The target, UPF0311 protein SAMN05216303_105319 from Pseudomonadota (possibly a single domain of it): MIELNDDQQPHWLPDMPPQFEFAFHMRVVTGPISRLQQINGGGSDMLMMTIDGGDVRGPRVSGKLMPGGTEWPLVYPDGVSRIDARYSFVCDDGTVIGVRNSGFRRGPPEVMVRLLSRREVVDARDYYFRTWSMFDAPAGPHQWLGQTVFVGIGERHPDLLHLRYYAML

The starting binder, an 87-residue miniprotein: MTDEEIREAFEIVVEEIEAGDEDEAKEKMRKVFRKLLKKNGGNKFKALLQIQEWAREINVSDEMQTIIIKQFLIAMKEYDEENDDDN

Here is the predicted structure of the unmutated complex.
């Protein structure tokens, strides 16, 4: 065990919340849910959905989601979903951007049953849907995407998923 | 009951609702859902995912999907009420 003393304090770390700036909004079309029950003999299930398309709109980036991505959420026994998605989008200038999306989706059981049913719009204030994303971008006008930390707020509709992203300043 | 017995009961009740005997069949559907909840230790998410899989495999209509979700939400509340007394 390493022991530290109280005089080992930061020189300057802000004692205030980090600041965020709106970056872009994604609309993500997902396919039907497939289920892998009792992953590795445990109490969790894994879901799989294809990511079939959509778009990206923002002041510094716009484009279309490419088909061929997937989302593989792990559903814990208590109903918390750990989000894990891998996909890409093509910018209006033809540049392809890679996306890795992680996060959590959770809420009261009744709310989550309605959400998972994909039969109605559930008020996103009634559940927790928060993500963080990493992007892979080539050198040039989009490279800031691969050099920035982003967080997202999600809203699941029957037909598609909304993700609004914010850059950590 | 086994998972297969519960599934068979679910399929019968879907057929009964489709045949127009909705109120009695919906009550039977809720009883089936409460048995599924009990078999899954009260886990609403495992039960829902199982019901959705069964509904997909027998190709139920959009209208039936809406009925199924409504009845499951009611059955969840019924299950909780029966089991909130230190069950």
């Amino acid at each position: 065990m390493i022991e530290l003393n109280d005089d080992q304090q930061p020189h300057w770390l802000p004692d205030m919340p980090p600041q965020f700036e709106f970056a872009f909004h994604m609309r993500v079309v997902t396919g039907p849910i497939s289920r892998l029950q009792q992953i590795n003999g445990g109490g969790s299930d894994m879901l799989m959905m294809t990511i079939d398309g959509g778009d990206v709109r923002g002041p510094r980036v716009s484009g279309k989601l490419m088909p061929g991505g997937t989302e593989w959420p792990l559903v814990y026994p208590d109903g918390v979903s750990r989000i894990d998605a891998r996909y890409s989008f093509v910018c209006d200038d033809g540049t392809v951007i890679g996306v890795r999306n992680s996060g959590f989706r959770r809420g009261p059981p009744e709310v989550m049953v309605r959400l998972l049913s994909r039969r109605e719009v559930v008020d996103a204030r009634d559940y927790y849907f928060r993500t963080w994303s990493m992007f892979d971008a080539p050198a040039g006008p989009h490279q800031w995407l691969g050099q920035t930390v982003f967080v997202g707020i999600g809203e699941r509709h029957p037909d598609l998923l909304h993700l609004r992203y914010y850059a950590m300043l | 009951m086994t998972d297969e017995e519960i599934r068979e009961a679910f399929e019968i009740v879907v057929e009964e609702i489709e045949a127009g005997d909705e109120d009695e069949a919906k009550e039977k559907m809720r009883k089936v859902f409460r048995k599924l909840l009990k078999k899954n230790g009260g886990n609403k998410f495992k039960a829902l995912l199982q019901i959705q899989e069964w509904a997909r495999e027998i190709n139920v209509s959009d209208e039936m999907q809406t009925i199924i979700i409504k009845q499951f939400l009611i059955a969840m509340k019924e299950y909780d009420e029966e089991n909130d007394d230190d069950n």

The site combined a helical stretch of the target, from Pro109 to Ser117, with neighbouring strands and loops bearing Arg35, Asp45, Leu47 and Arg119. The binder met it mainly through helices 3 and 4. Every structure here was computed, and every binding outcome was inferred from those models without measurement. Each design was built on, and compared with, the best so far, called the working design.

The first design put histidine in place of the binder's Asn43 and tyrosine in place of Glu53, and it ranked worse. Loop residue Asn43 had hydrogen-bonded to the backbone of target Pro77, which histidine only grazed. Glu53, on helix 3, had formed a salt bridge with target Arg35, while tyrosine found no lasting partner. Either loss could have mattered.

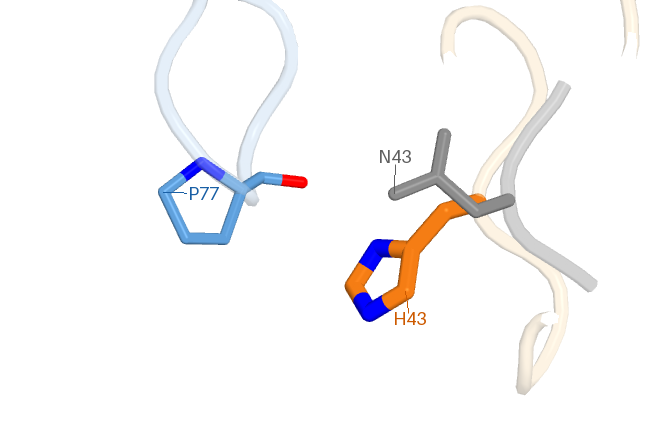
Histidine in place of Asn43 near target Pro77, with the old side chain gray, the new one orange and target residues blue. These views use one predicted model apiece and draw its polar contacts as dashes; the text goes by what most predictions agree on, which may be fewer bonds.

Tyrosine in place of both Gln50 and Asp62 was predicted to weaken binding greatly. Gln50, on helix 3, had brushed target Arg35, and the backbone of Asp62, on helix 4, had hydrogen-bonded to target Arg119. The new binder could not be placed reliably, so no contacts were available to explain the loss.

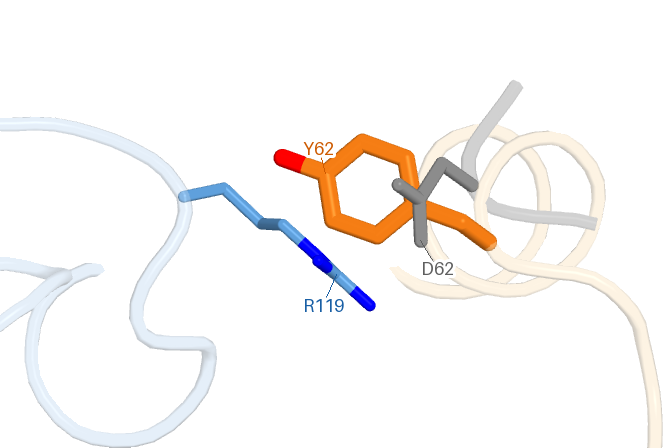
Tyrosine in place of Asp62, with target Arg119.

With phenylalanine in place of Leu48 and aspartate in place of Thr66, the binder came out ahead in the prediction. The larger ring on helix 3 kept leucine's contacts with target Val113 and Leu116 and also reached Ser117. On helix 4, a hydrogen bond to target Arg119 became a salt bridge, pairing opposite charges. This became the working design.

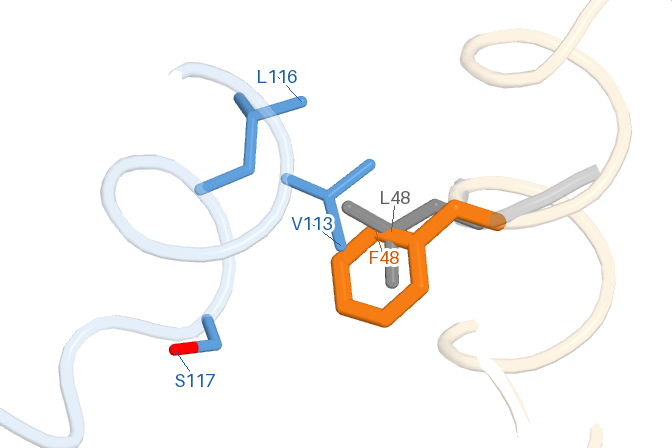
Phenylalanine in place of Leu48, with target Val113, Leu116 and Ser117.

Isoleucine in place of Phe45 and alanine in place of Asp85 brought a predicted gain, and both were kept. Ile45, on helix 3, still lay against target Gly79 and Met112 but gave up Pro109, while position 85 had no stable target contact in either form. The contacts offered no clear reason for the improvement.

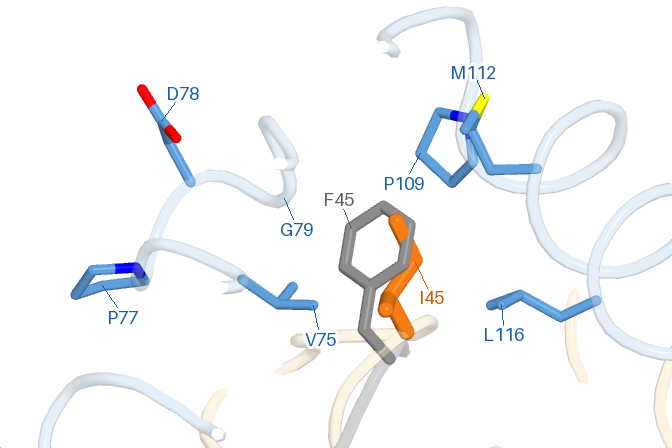
Isoleucine in place of Phe45, with target residues including Gly79, Pro109 and Met112.

Threonine in place of Val13 and leucine in place of Phe48 left the ranking essentially level, so the working design stood. Position 13, on helix 1, lay outside the interface. Leu48 lost target Ser117 but held Val113 and Leu116. Either hydrophobic side chain seemed adequate, suggesting that the earlier gain owed more to Asp66 than to Phe48.

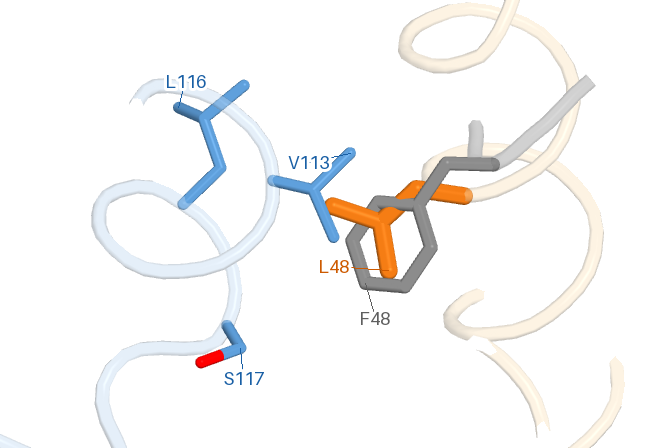
Leucine in place of Phe48, with target Val113, Leu116 and Ser117.

Valine in place of Lys44, together with asparagine in place of Ile45, ranked worse. Valine rested on target Pro109 as lysine had. Asn45 hydrogen-bonded to the backbone of target Gly79 and touched Leu116 but left Met112, and the binder's Lys46 lost its salt bridge with target Asp45. An amide must shed water to enter a greasy patch, a cost the new bond may not have repaid.

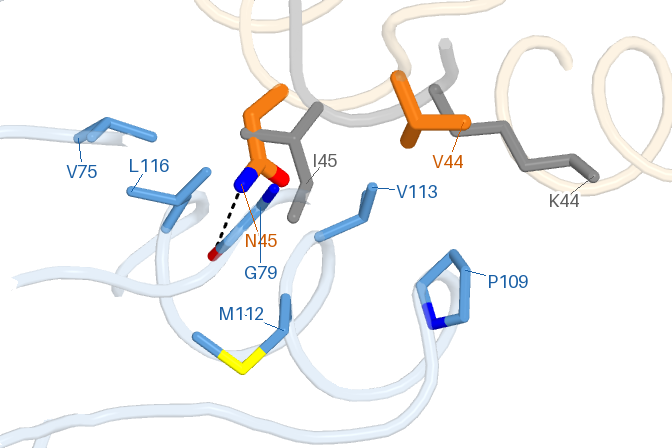
Asparagine in place of Ile45 and valine in place of Lys44, with target residues including Gly79, Pro109 and Met112.

Leucine in place of Asp66 and glutamine in place of Met76 gave a predicted loss. Leucine touched target Arg119 but could not pair with its charge, and the binder's Asp62 also lost its salt bridge there. Met76, on helix 4, had covered target Pro109, Glu110 and Val113, whereas the more polar glutamine only skimmed the last two. Both substitutions plausibly contributed.

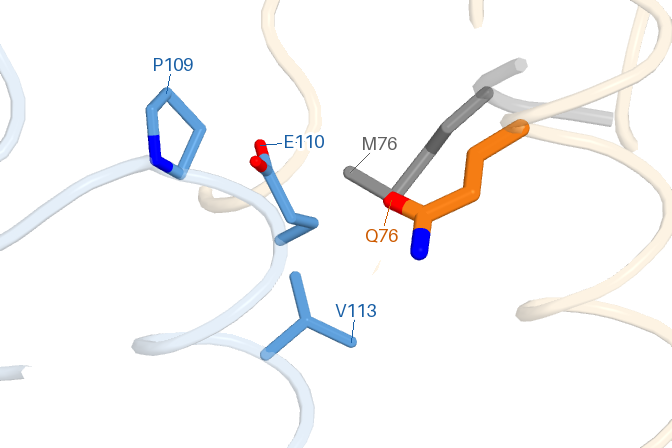
Glutamine in place of Met76, with target Pro109, Glu110 and Val113.

The design with glutamate in place of Leu49 and phenylalanine in place of Leu73 fell far behind in the prediction. Leu49, on helix 3, had packed against target Asp45 and Leu47. Glutamate brought a negative charge close to that aspartate, and the salt bridge from binder Lys46 disappeared. On helix 4, Phe73 kept target Val113 and Arg114 but lost Glu110, which binder Asp80 now approached. Repulsion between like charges was a likely cause.

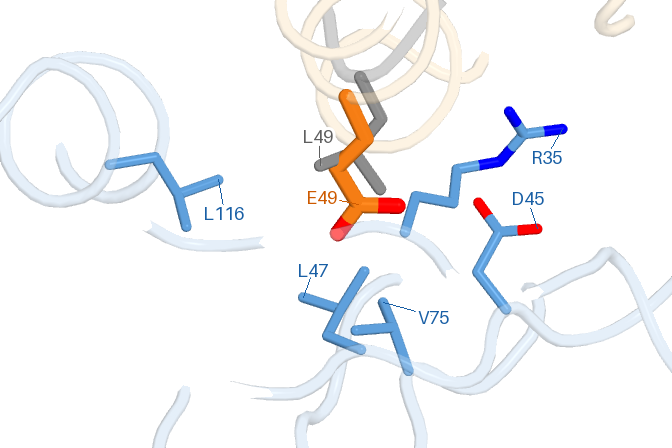
Glutamate in place of Leu49, with target residues including Asp45 and Leu47.

Asparagine in place of Ile45, paired with tyrosine in place of Lys46, was predicted to weaken binding. Asn45 again traded target Met112 for Leu116 and a hydrogen bond to Gly79. Tyr46, on helix 3, hydrogen-bonded to target Arg35 and lay against Gln38 and Asp45, but gave up lysine's salt bridge. Both Asn45 designs had now lost ground, although both also lacked that bridge.

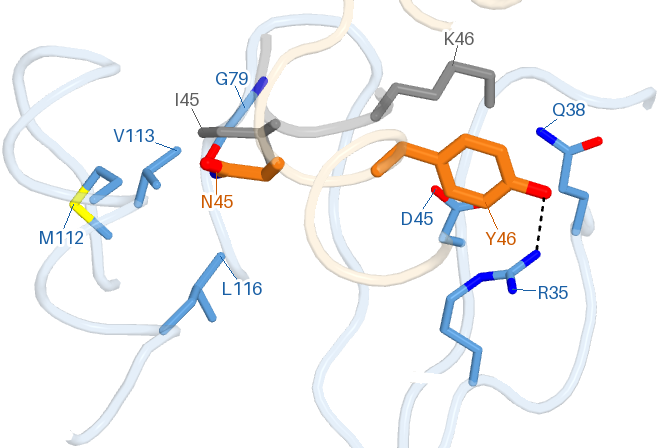
Tyrosine in place of Lys46 and asparagine in place of Ile45, with target residues including Arg35, Gln38, Asp45 and Gly79.

Arginine in place of Lys46 and valine in place of Ile69 ranked better, and the working design took both. Arginine's broad, charged tip offers more hydrogen-bond donors than lysine's. Arg46 kept the salt bridge with target Asp45, bonded to the backbones of Gly42 and Gly43, and leaned on Gln38. The smaller Val69, on helix 4, stayed on target Ser117 but no longer reached Arg119.

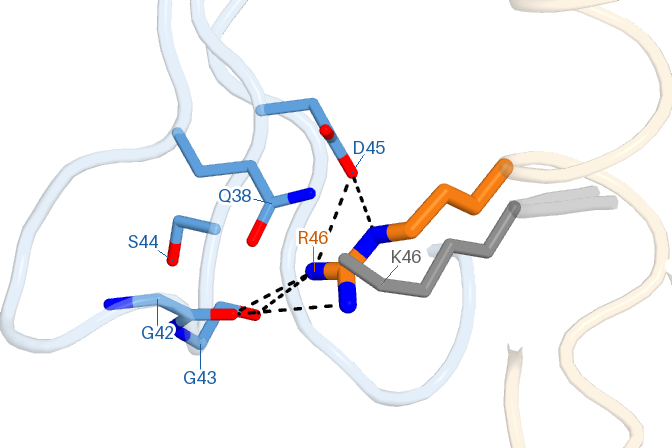
Arginine in place of Lys46, with target Gln38, Gly42, Gly43, Ser44 and Asp45.

Phenylalanine in place of Arg7 and serine in place of Arg46 made little predicted difference and were not kept. Position 7, on helix 1, stayed clear of the target. Serine replaced arginine's network with a hydrogen bond to target Asp45, while the binder's Leu49 picked up target Arg35 and Asp45. The network thus looked dispensable, and the preceding gain could not safely be credited to arginine alone.

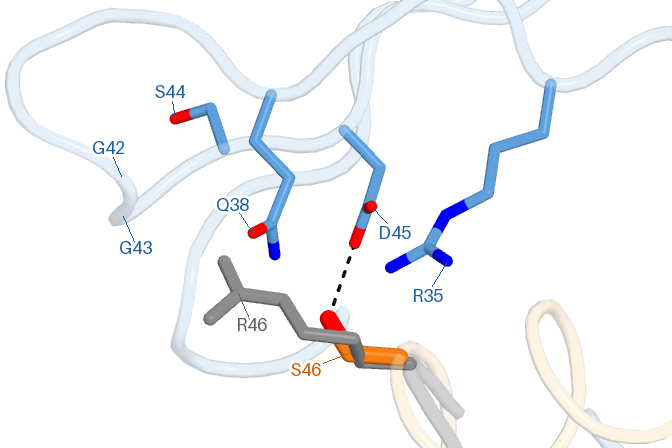
Serine in place of Arg46, with target residues including Gly42, Gly43 and Asp45.

With leucine in place of Gln50 and arginine in place of Glu53, the ranking hardly moved, and the working design was retained. The salt bridge to target Arg35 vanished, but both new side chains settled against target Leu36, and Arg53 hydrogen-bonded to its backbone. These contacts may have compensated for the lost charge pair.

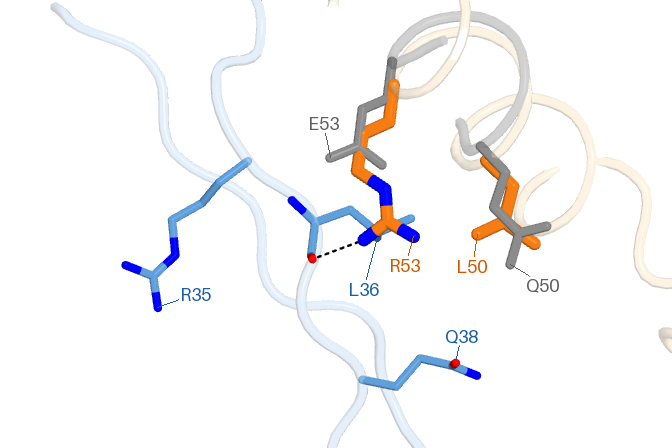
Arginine in place of Glu53 and leucine in place of Gln50, with target Arg35, Leu36 and Gln38.

Tyrosine in place of Leu49 and serine in place of Glu53 produced a large predicted loss. Tyrosine kept target Leu47 and Leu116 and added Ile33 and Val75, while serine scarcely reached Arg35. More contact did not mean a better fit. The bulky, hydroxyl-bearing ring may have suited this hydrophobic spot poorly, although the salt bridge at position 53 was also lost with little to replace it.

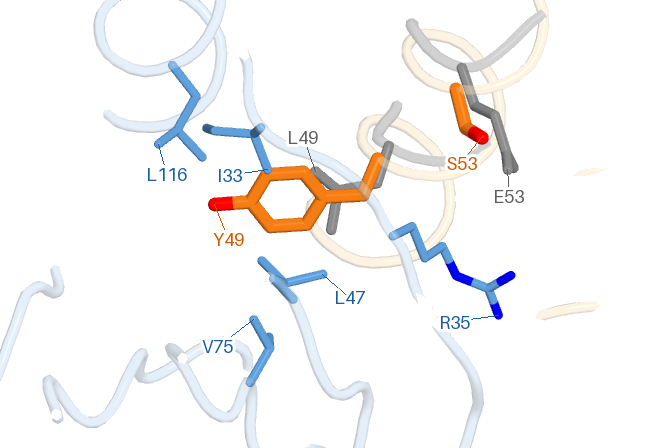
Tyrosine in place of Leu49 and serine in place of Glu53, with target Ile33, Arg35, Leu47, Val75 and Leu116.

Isoleucine in place of Phe33 and tyrosine in place of Asp62 came out about even in the prediction, and neither was carried forward. Position 33, on helix 2, was outside the interface. Tyr62 lost the salt bridge to target Arg119 but preserved the packing and the backbone hydrogen bond, which needs no particular side chain. The earlier double-tyrosine result therefore probably depended on Tyr50 or on that design's different background.

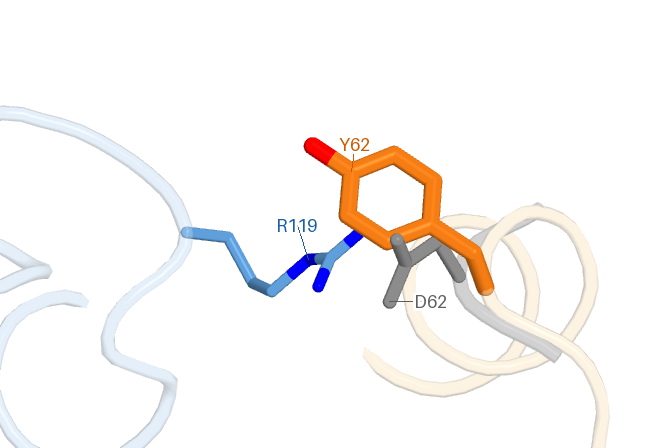
Tyrosine in place of Asp62, with target Arg119.

Threonine in place of Gln50 and tryptophan in place of Ala55 were predicted to strengthen binding, and both joined the working design. The short threonine hydrogen-bonded to target Arg35, which glutamine had only brushed. Trp55, also on helix 3, just grazed target Ser117, where alanine had made no stable contact. Binder Arg46 gained a backbone bond to target Arg35, and Gln52 bonded to the backbone of target Leu116. Helix 3 may have been better seated, though the substitutions' roles were not separated.

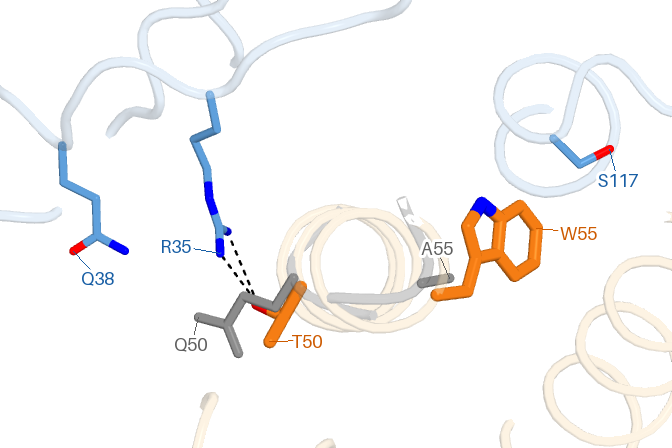
Threonine in place of Gln50 and tryptophan in place of Ala55, with target Arg35, Gln38 and Ser117.

Tyrosine in place of Thr50 and tryptophan in place of Asp62 ranked worse. Tyr50 lay against target Arg35 and hydrogen-bonded to Gln38, but the bonds to Arg35 from position 50 and the Arg46 backbone were gone. Trp62 kept the packing and backbone bond to target Arg119 without the salt bridge. Since a ring had been tolerated at position 62, Tyr50 was the likelier cause.

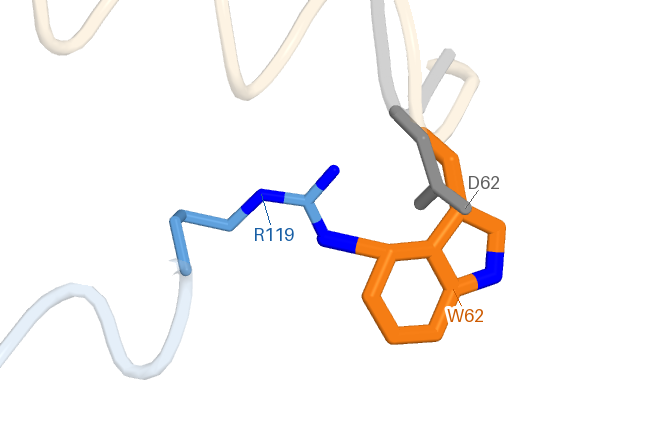
Tryptophan in place of Asp62, with target Arg119.

The best design overall carried Ile45, Arg46, Phe48, Thr50, Trp55, Asp66, Val69 and Ala85, and it ranked far better than the start, with a confidently predicted interface: MTDEEIREAFEIVVEEIEAGDEDEAKEKMRKVFRKLLKKNGGNKIRAFLTIQEWWREINVSDEMQDIIVKQFLIAMKEYDEENDADN

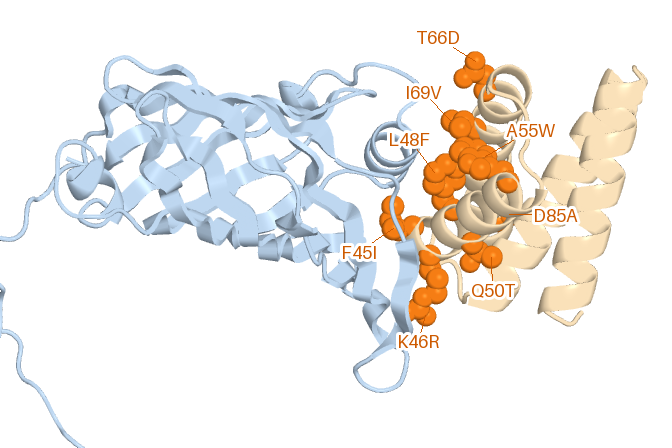
The final complex, with the target pale blue, the binder pale orange and side chains that differ from the start as orange spheres.

Taken together, the predictions favored a hydrophobic face against the target's helix: isoleucine at binder position 45, phenylalanine or leucine at 48, and Val69, Phe72, Leu73 and Met76 alongside, with Leu49 on target Leu47. Around it they favored polar partners: Asp66 for target Arg119, a small hydrogen-bonding residue such as Thr50 for Arg35, and arginine or serine at 46 for Asp45. Position 62 tolerated tyrosine, and Glu53 seemed replaceable when other contacts compensated. They disfavored glutamate or tyrosine at 49, tyrosine at 50, amides at 45 or 76, and an uncharged leucine at 66, though each was tested only alongside another substitution.